Target, a bifunctional deaminase-reductase domain protein from Thermomonosporaceae: MRRLLPEPAARIDPFEEYGRVTGPWLRVGMVLSADGSVTDEQGWSDGLGGAADFAVFRTLRALADAIVVGAATVRTGRVGPARLRDDLRPRRAALGKRGPAPIVVVTRRAELDWRLPLFTAAQTPTLVVTARSAAAAVPAHVPVIAVAETGEGLDLAEAVHRLREEHGLAHLLCEGGPHLAAALLRAGLVDELCLNVAPTLIGGRHHTRLLADLDARVELRLSAVYTAEDVLFLRYLTRR

Starting minibinder, 67 residues: MSKKVEAIINYIKEKFKKDKDYKKAIASIIAFIKEGGEENAKLMKGVLFRYLRDIEVDPSELDKLLN

Structure prediction before any mutation:
């Protein structure tokens, strides 16, 4: 993997490169086609960027304290039990982090299939963030963070605060989908956007947008650019 | 259990038989598929595609079995 910006380097280690953040952090990690779709023509994101994209995806998960996803991602079968590859386990352990990062599912109504392996067989137990009014629907064996409702969803600032303070999960990776990523941006909770641009065009008929609605334009600052296997890896910081 | 569902389960068992990291997750996915048949197998498509790519296996064979 080659760094193009800020200073060119012929070969970088993604674990060191993406790992240079400290303290509390929230990044959104997503892949898109060159024409802006987060899914291919069959509705899958995992195949868009190929092996290079997938290597960064594994790296981001290995660096994170928790992996945050929306309920729609769970309902469509796109997230499974959290896990950690053998080659990343010692590197994550050197950061003082044991086992794979837990999956955190954000769901307003807790309307999920609790029989899914995500809830029954995760090596690190999956956590659920939901409304106080819906918390009773979460099975007793599934850890829950019940937060206030807001006009368009959940109080994500409360959720992030409690993930960090009550569960020690300081570094958060949001893997989408579009509604959750947008909600985190609207709440001003996103520090970094990690976008991988795949060398493919999907066309408008099959597009799934990167983000749902924002209240206002969010300005970004380009912090780094990498390339591998015709994939462009972009790191943007949000402007505060 | 249908021959189609059995073929899917046998494919999963074969591809992950030497893998230690996904052992618990794969066992749970197989149990879930045995419980709900083809419907549950299709629901696990995305998870299984990701796992296969993670162990560097082309998921197209599983796609054919699911269709």
């Amino acid at each position: 993997m080659r760094r193009l910006l800020p200073e060119p380097a012929a070969r970088i280690d993604p674990f060191e490169e993406y790992g240079r953040v400290t303290g509390p952090w929230l990044r959104v990690g997503m892949v898109l086609s060159a024409d802006g779709s987060v899914t291919d023509e069959q509705g899958w994101s995992d195949g868009l960027g190929g092996a290079a994209d997938f290597a960064v995806f594994r790296t981001l998960r290995a660096l994170a304290d928790a992996i945050v996803v929306g309920a729609a991602t769970v309902r469509t079968g796109r997230v499974g039990p959290a896990r950690l590859r053998d080659d990343l386990r010692p590197r994550r352990a050197a950061l003082g982090k044991r086992g794979p990062a837990p999956i955190v599912v954000v769901t307003r109504r807790a309307e999920l299939d609790w029989r899914l392996p995500l809830f029954t067989a995760a090596q690190t137990p999956t956590l659920v963030v939901t409304a106080r009014s819906a918390a009773a629907a979460v099975p007793a064996h599934v850890p829950v963070i019940a937060v206030a409702e807001t006009g368009e969803g959940l109080d994500l600032a409360e959720a992030v605060h409690r993930l960090r303070e009550e569960h020690g999960l300081a570094h958060l990776l949001c893997e989408g989908g579009p509604h959750l990523a947008a909600a985190l941006l609207r709440a001003g909770l996103v520090d970094e956007l990690c976008l991988n641009v795949a060398p493919t065009l999907i066309g408008g008929r099959h597009h799934t947008r990167l983000l749902a609605d924002l209240d206002a334009r969010v300005e970004l600052r380009l912090s780094a650019v990498y390339t591998a296997e015709d994939v462009l890896f972009l790191r943007y910081l949000t402007r505060r | 259990m249908s021959k189609k569902v059995e073929a899917i389960i046998n494919y999963i068992k074969e591809k992950f038989k030497k893998d230690k990291d996904y052992k618990k997750a794969i066992a749970s996915i197989i149990a879930f598929i045995k419980e709900g048949g083809e419907e549950n197998a299709k629901l696990m498509k995305g998870v299984l595609f990701r796992y296969l790519r993670d162990i560097e296996v082309d998921p197209s064979e599983l796609d054919k079995l699911l269709n």

The binder's second helix lies against the target's Pro81 and Pro117. Its third runs past target Trp44, Asp46 and Phe54, and the loop before the second meets target Arg83 and Arg85. All structures and binding effects described here are computed by a predictive model, and none is measured. Each mutant is built on the reference, the best design so far, and its substitutions are kept only if it becomes the new reference.

## Mutant 1: D21Y+S28I

Binder Asp21 touches target Arg85 and Asp86 and pairs with Arg89, while Ser28 contacts Pro117 and hydrogen-bonds to Thr120. The mutant is predicted to underperform the reference. Tyr21 reaches Arg83 through a backbone hydrogen bond and Ile28 meets Ala121, but these gains apparently fail to repay the lost bonds to Arg89 and Thr120.

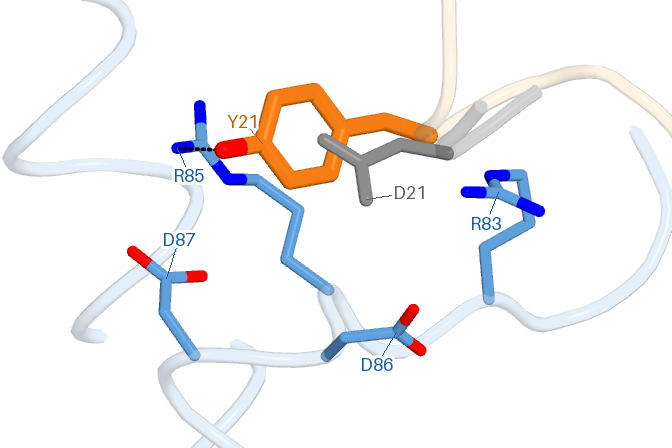
D21Y near Arg83, Arg85 and Asp86, with the old side chain gray, the new one orange and target residues blue. Throughout, dashed lines are the polar contacts of just the one model drawn; the description keeps to bonds found in a majority of the models.

## Mutant 2: Y22I

Binder Tyr22 rests against target Arg83 and hydrogen-bonds to it. The mutant's predicted grip is far tighter, and it becomes the reference. Ile22 keeps the packing, while binder Asp19 and Glu56 gain salt bridges to Arg83 and Arg85, respectively. The smaller side chain may let Arg83 settle beside a charged partner.

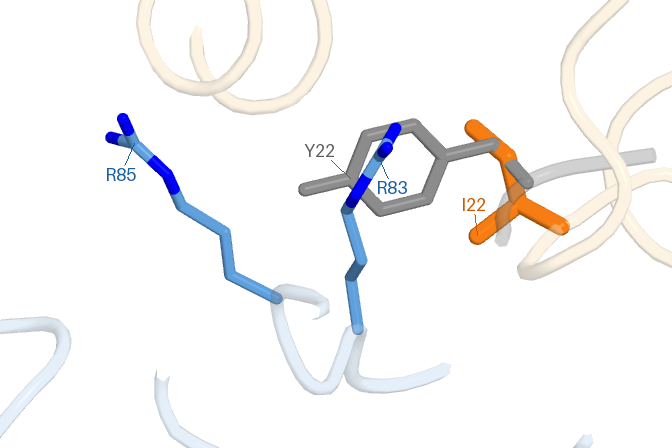
Y22I with target Arg83 and Arg85.

## Mutant 3: D19Y+R50L

Binder Asp19 pairs with target Arg83. Arg50 lies against Phe54 and Phe57 and pairs with Asp46 and Glu175, close to the like-charged Arg61. Here, predicted binding gets far worse. No reliable bound arrangement emerges, possibly because both substitutions remove salt bridges.

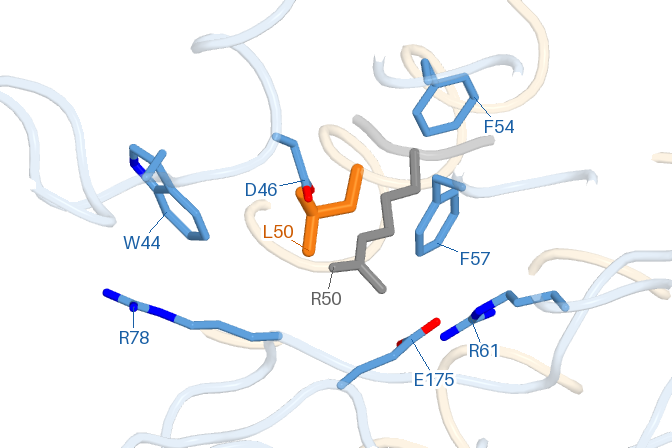
R50L overlaid on the earlier pose, with target Asp46, Phe54, Arg61 and Glu175.

## Mutant 4: R50Q+E56Q

Binder Arg50 sits between the target's acids and Arg61, and Glu56 pairs with Arg85. Neutralizing both improves predicted binding, giving a new reference. Gln50 retains Phe54 and hydrogen-bonds to the backbone of Arg78, while Gln56 makes no lasting contact. Relief of repulsion from Arg61 is a plausible reason, although the substitutions are not separated.

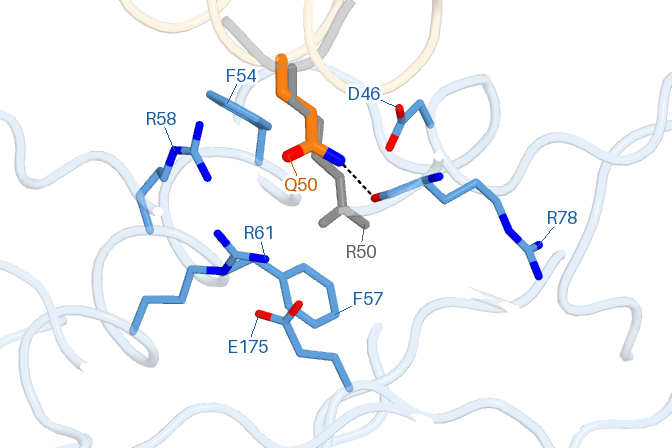
R50Q with target Asp46, Phe54, Arg61 and Arg78.

## Mutant 5: E35K+D54F

Binder Glu35 pairs with target Arg115. Asp54 pairs with Arg58 and touches Phe54, Arg83 and Arg85. These substitutions are expected to lower affinity sharply. Lys35 finds no stable partner, and the new ring lies against Arg58 without balancing its charge, so the lost salt bridges are the likely cost.

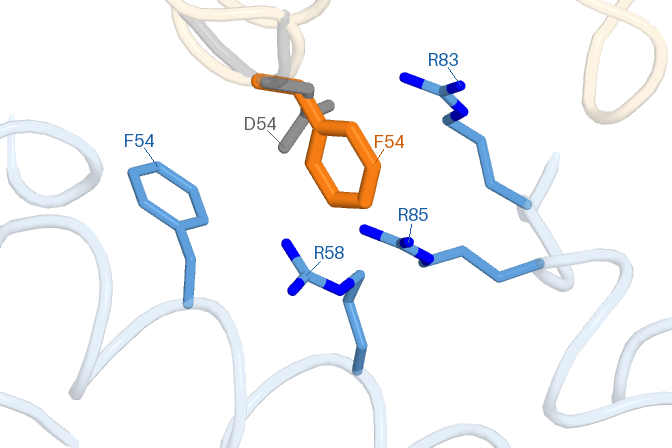
D54F with target Phe54, Arg58, Arg83 and Arg85.

## Mutant 6: I22Y

Binder Ile22 rests on target Arg83. With tyrosine restored, the modelled association deteriorates greatly. Tyr22 still touches Arg83, but the salt bridges from binder Asp19 and Glu35 disappear, supporting the idea that the ring interferes with charge pairing at Arg83.

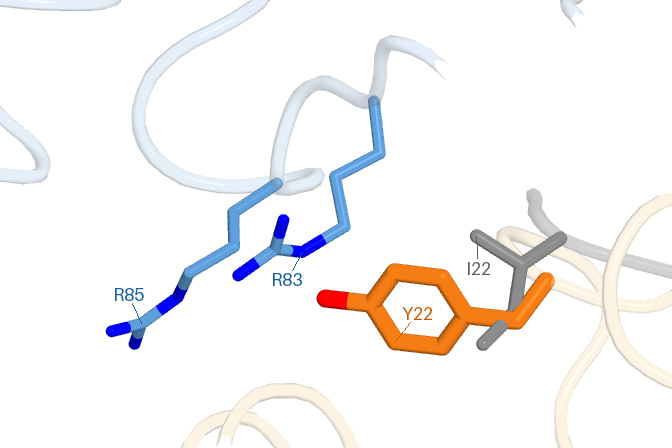
I22Y with target Arg83 and Arg85.

## Mutant 7: D19L+D54F

Binder Asp19 and Asp54 pair with target Arg83 and Arg58, respectively. The mutant is predicted to fall far short of the reference. The model cannot place it with confidence, perhaps because hydrophobic groups now replace both acids facing these arginines.

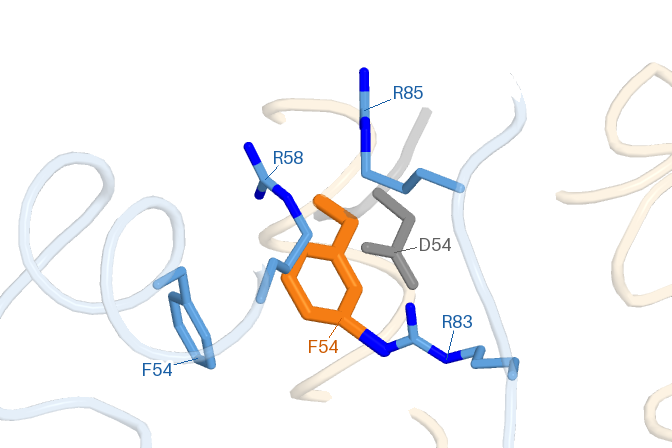
D54F with target Phe54, Arg58, Arg83 and Arg85.

## Mutant 8: I22Y+K24D

Binder Ile22 contacts target Arg83, and Lys24 contacts Ala121. The predicted grip is much looser. Tyr22 hydrogen-bonds to Arg83, yet binder Asp19 again loses its salt bridge, and Asp24 holds nothing steadily. Since I22Y alone is costly, the effect of K24D remains unclear.

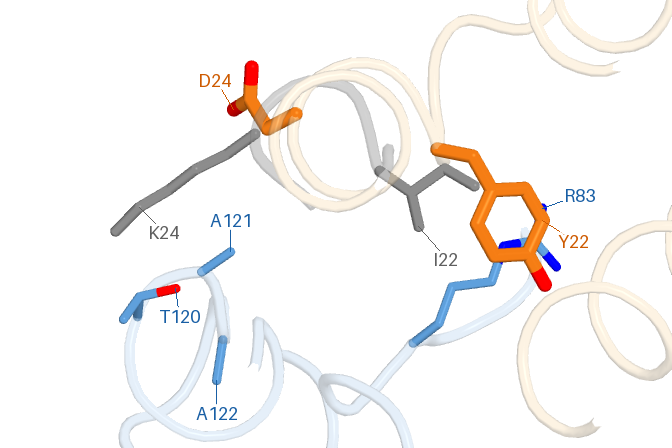
I22Y+K24D with target Arg83, Thr120 and Ala121.

## Mutant 9: I29F

Binder Ile29 sits against target Pro117. With phenylalanine, computed binding gets much worse. Phe29 keeps Pro117 and adds Pro81, so the contacts do not explain the result. The ring may be too bulky for this space.

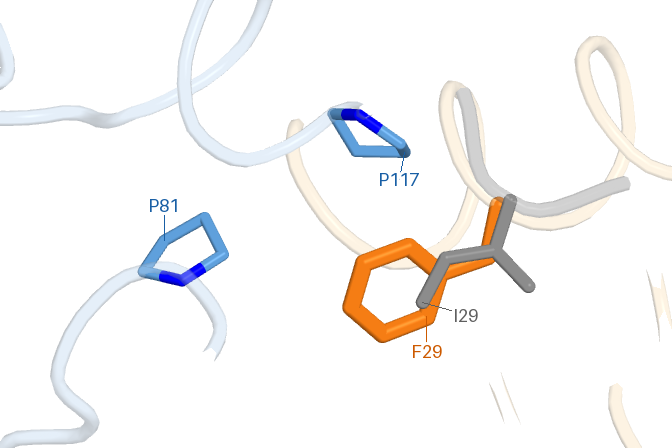
I29F with target Pro81 and Pro117.

## Mutant 10: K24Y+I55Y

Binder Lys24 lies on target Ala121, while Ile55 only grazes Arg83. The pair strongly impairs predicted binding. Tyr24 has no persistent contact, and Tyr55 hydrogen-bonds to Arg83. Losing Ala121 or crowding Arg83 could be responsible.

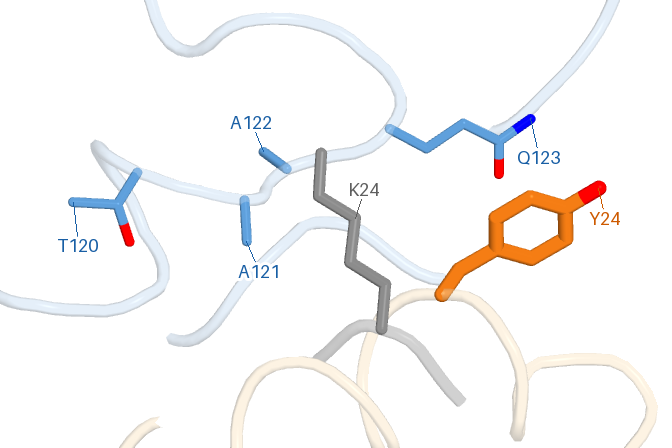
K24Y with target Thr120, Ala121 and Gln123.

## Mutant 11: K24F+K45L

Binder Lys24 touches target Ala121, and Lys45 lies along Trp44. The substitutions are expected to reduce affinity greatly. Phe24 preserves its contact, but Leu45 leaves Trp44, and binder Asp54 parts from target Phe54. Lysine's long, charged side chain may suit the indole ring better than leucine does.

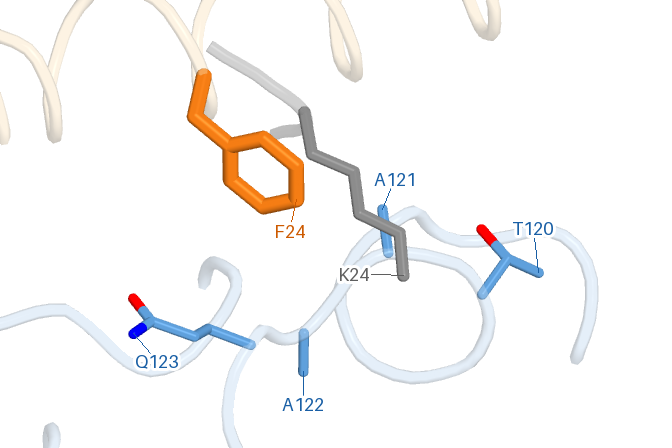
K24F with target Thr120, Ala121 and Gln123.

## Mutant 12: D21E+D54E

Binder Asp21 pairs with target Arg89, and Asp54 with Arg58. With both acids lengthened, the modelled association weakens greatly. Both salt bridges survive and Glu54 adds one to Arg85, although binder Gln50 loses target Phe54. The contacts offer little explanation, but the extra length may shift the third helix.

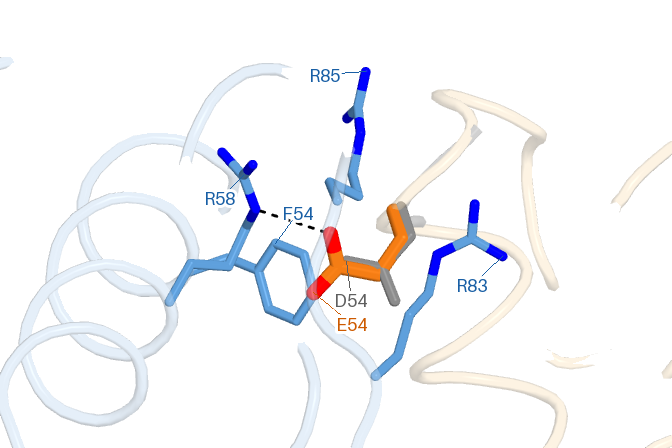
D54E with target Phe54, Arg58, Arg83 and Arg85.

## Mutant 13: D19W+M44V

Binder Asp19 pairs with target Arg83, and Met44 rests on Pro117. The mutant is predicted to bind far less well than the reference. No dependable complex is obtained. Tryptophan cannot supply the charge, and valine may be too short to reach the proline.

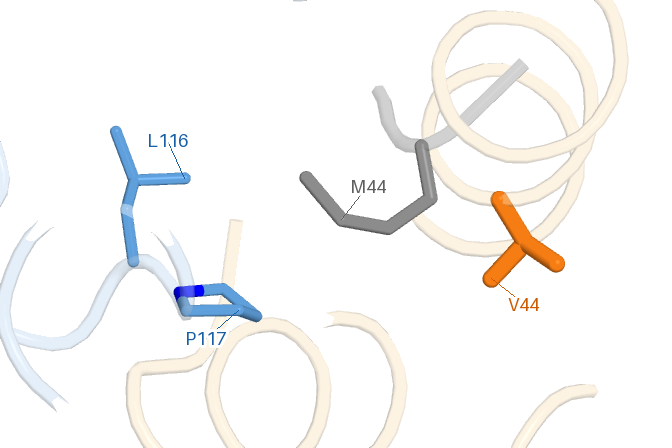
M44V overlaid on the earlier pose, with target Leu116 and Pro117.

## Mutant 14: D21Q+G46S

Binder Asp21 pairs with target Arg89 but lies near the like-charged Asp86. Gly46 only brushes Trp44, Asp46 and Gly77. The predicted grip is tighter, and this mutant becomes the reference. Gln21 contacts Arg83 and Leu84, hydrogen-bonding to the latter's backbone, while Ser46 meets Trp44 and bonds to Asp46. Binder Leu43 also gains Thr76 and Gly77, and Gln50 bonds to Arg58. Reduced repulsion and a closer fit may both contribute.

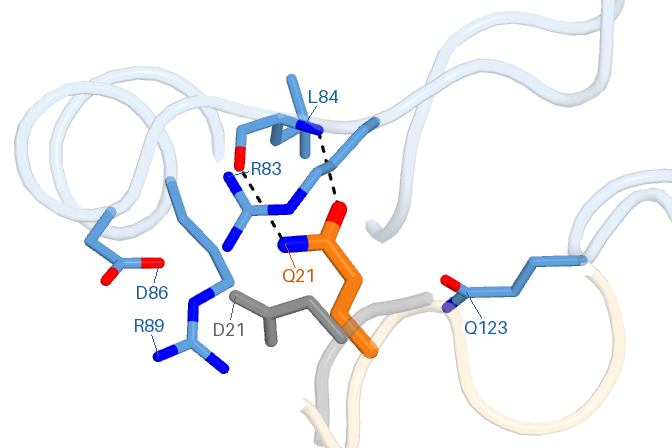
D21Q with target Arg83, Leu84, Asp86 and Arg89.

## Mutant 15: D19G+A25S

Binder Asp19 pairs with target Arg83, and Ala25 touches Pro81. In this case, predicted binding gets worse. Ser25 retains Pro81, but Gly19 has no steady partner and binder Gln21 loses its hold on Arg83 and Leu84. The salt bridge may help position the whole loop.

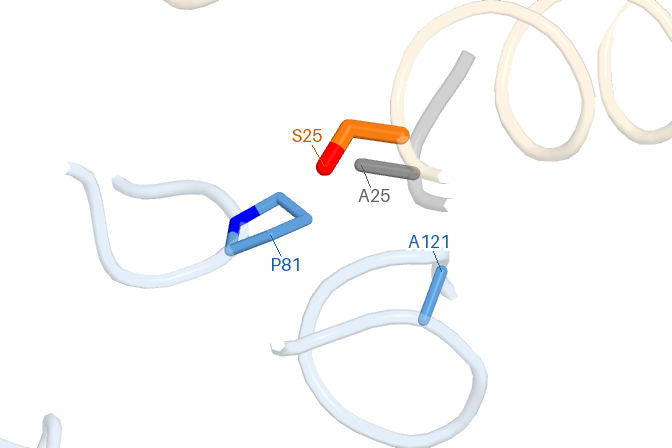
A25S with target Pro81 and Ala121.

## Mutant 16: I22L+S28N

Binder Ile22 contacts target Arg83, while Ser28 touches Pro117 and bonds to Thr120. The pair impairs computed binding. Leu22 keeps Arg83, and Asn28 keeps Thr120 but trades Pro117 for Ala121. The contacts change little, so side-chain shape at either position may matter.

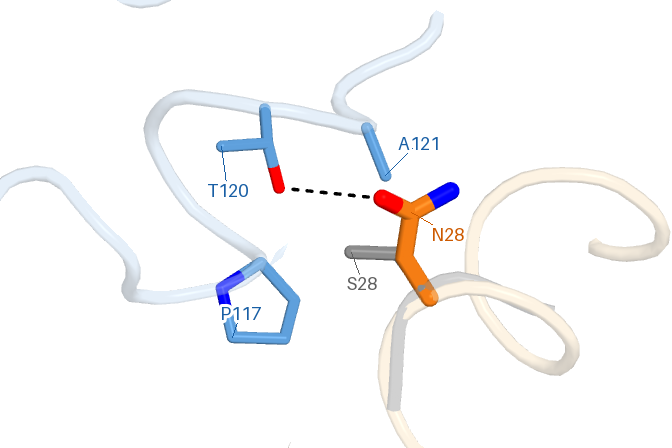
S28N with target Pro117, Thr120 and Ala121.

## Mutant 17: V47M+R53N

Binder Val47 lies on target Val79 and Gly80. Arg53 touches Phe54 and bonds to the backbone of Asp46. Affinity is expected to drop sharply. Met47 moves from Val79 to Pro81, Asn53 loses the hydrogen bond, and binder Phe32 leaves Arg115 and Pro117, suggesting a disturbance that spreads to the second helix.

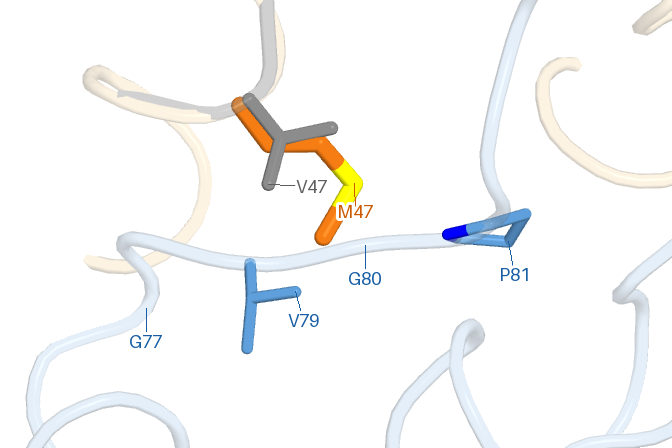
V47M with target Val79, Gly80 and Pro81.

## Mutant 18: S46G+Q56E

Binder Ser46 contacts target Trp44 and Asp46, whereas Gln56 has no regular partner. With both reverted, the modelled association seems to hold, and the reference is unchanged. Gly46 bonds to the backbone of Gly77 and Glu56 regains Arg85, perhaps offsetting the contacts lost by Ser46 and binder Leu43.

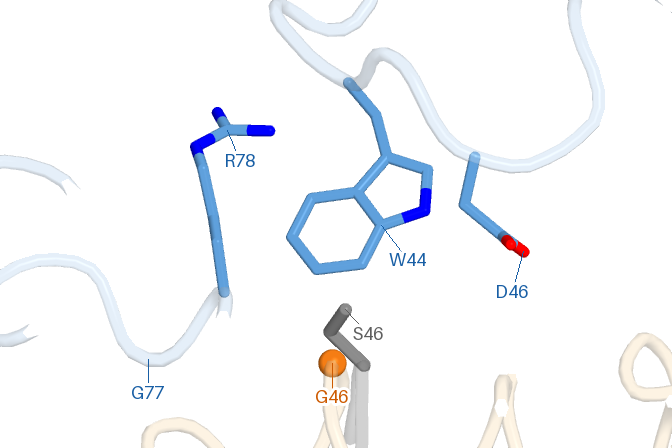
S46G with target Trp44, Asp46 and Gly77.

## What the predictions favor

The best design, Y22I+R50Q+E56Q+D21Q+G46S, is predicted to bind far better than the start: MSKKVEAIINYIKEKFKKDKQIKKAIASIIAFIKEGGEENAKLMKSVLFQYLRDIQVDPSELDKLLN

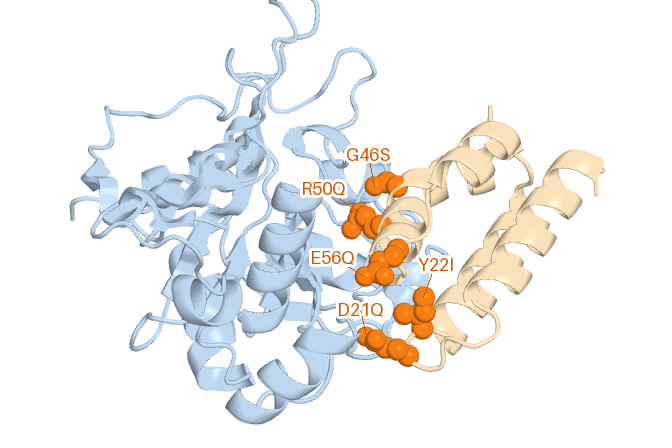
The final complex, with the target pale blue, the binder pale orange and the substituted side chains as orange spheres.

Against this arginine-rich target, the predictions favor aspartate at binder position 19 for Arg83 and at 54 for Arg58, with Glu35 facing Arg115. Isoleucine at 22 is the only improvement isolated by a single substitution. Neutral glutamines suit positions 21 and 50, where the target presents mixed charges, though each enters with a second substitution. Positions 46 and 56 appear more tolerant, at least when changed together.

The uncharged surface from target Val79 to Pro81, together with Pro117, is served by binder Ala25, Ile29, Phe32, Met44 and Val47. Ser28 bonds to Thr120, Lys45 covers Trp44, and Tyr51 bonds to the backbone of Pro81.

The models argue most directly against tyrosine at 22 and phenylalanine at 29. Every mutant that replaces Asp19, Lys24 or Asp54 also fares worse, although always with a second substitution present. Added bulk and extra contacts do not by themselves improve predicted binding, and the target appears to prefer closely fitting side chains that leave its arginines paired.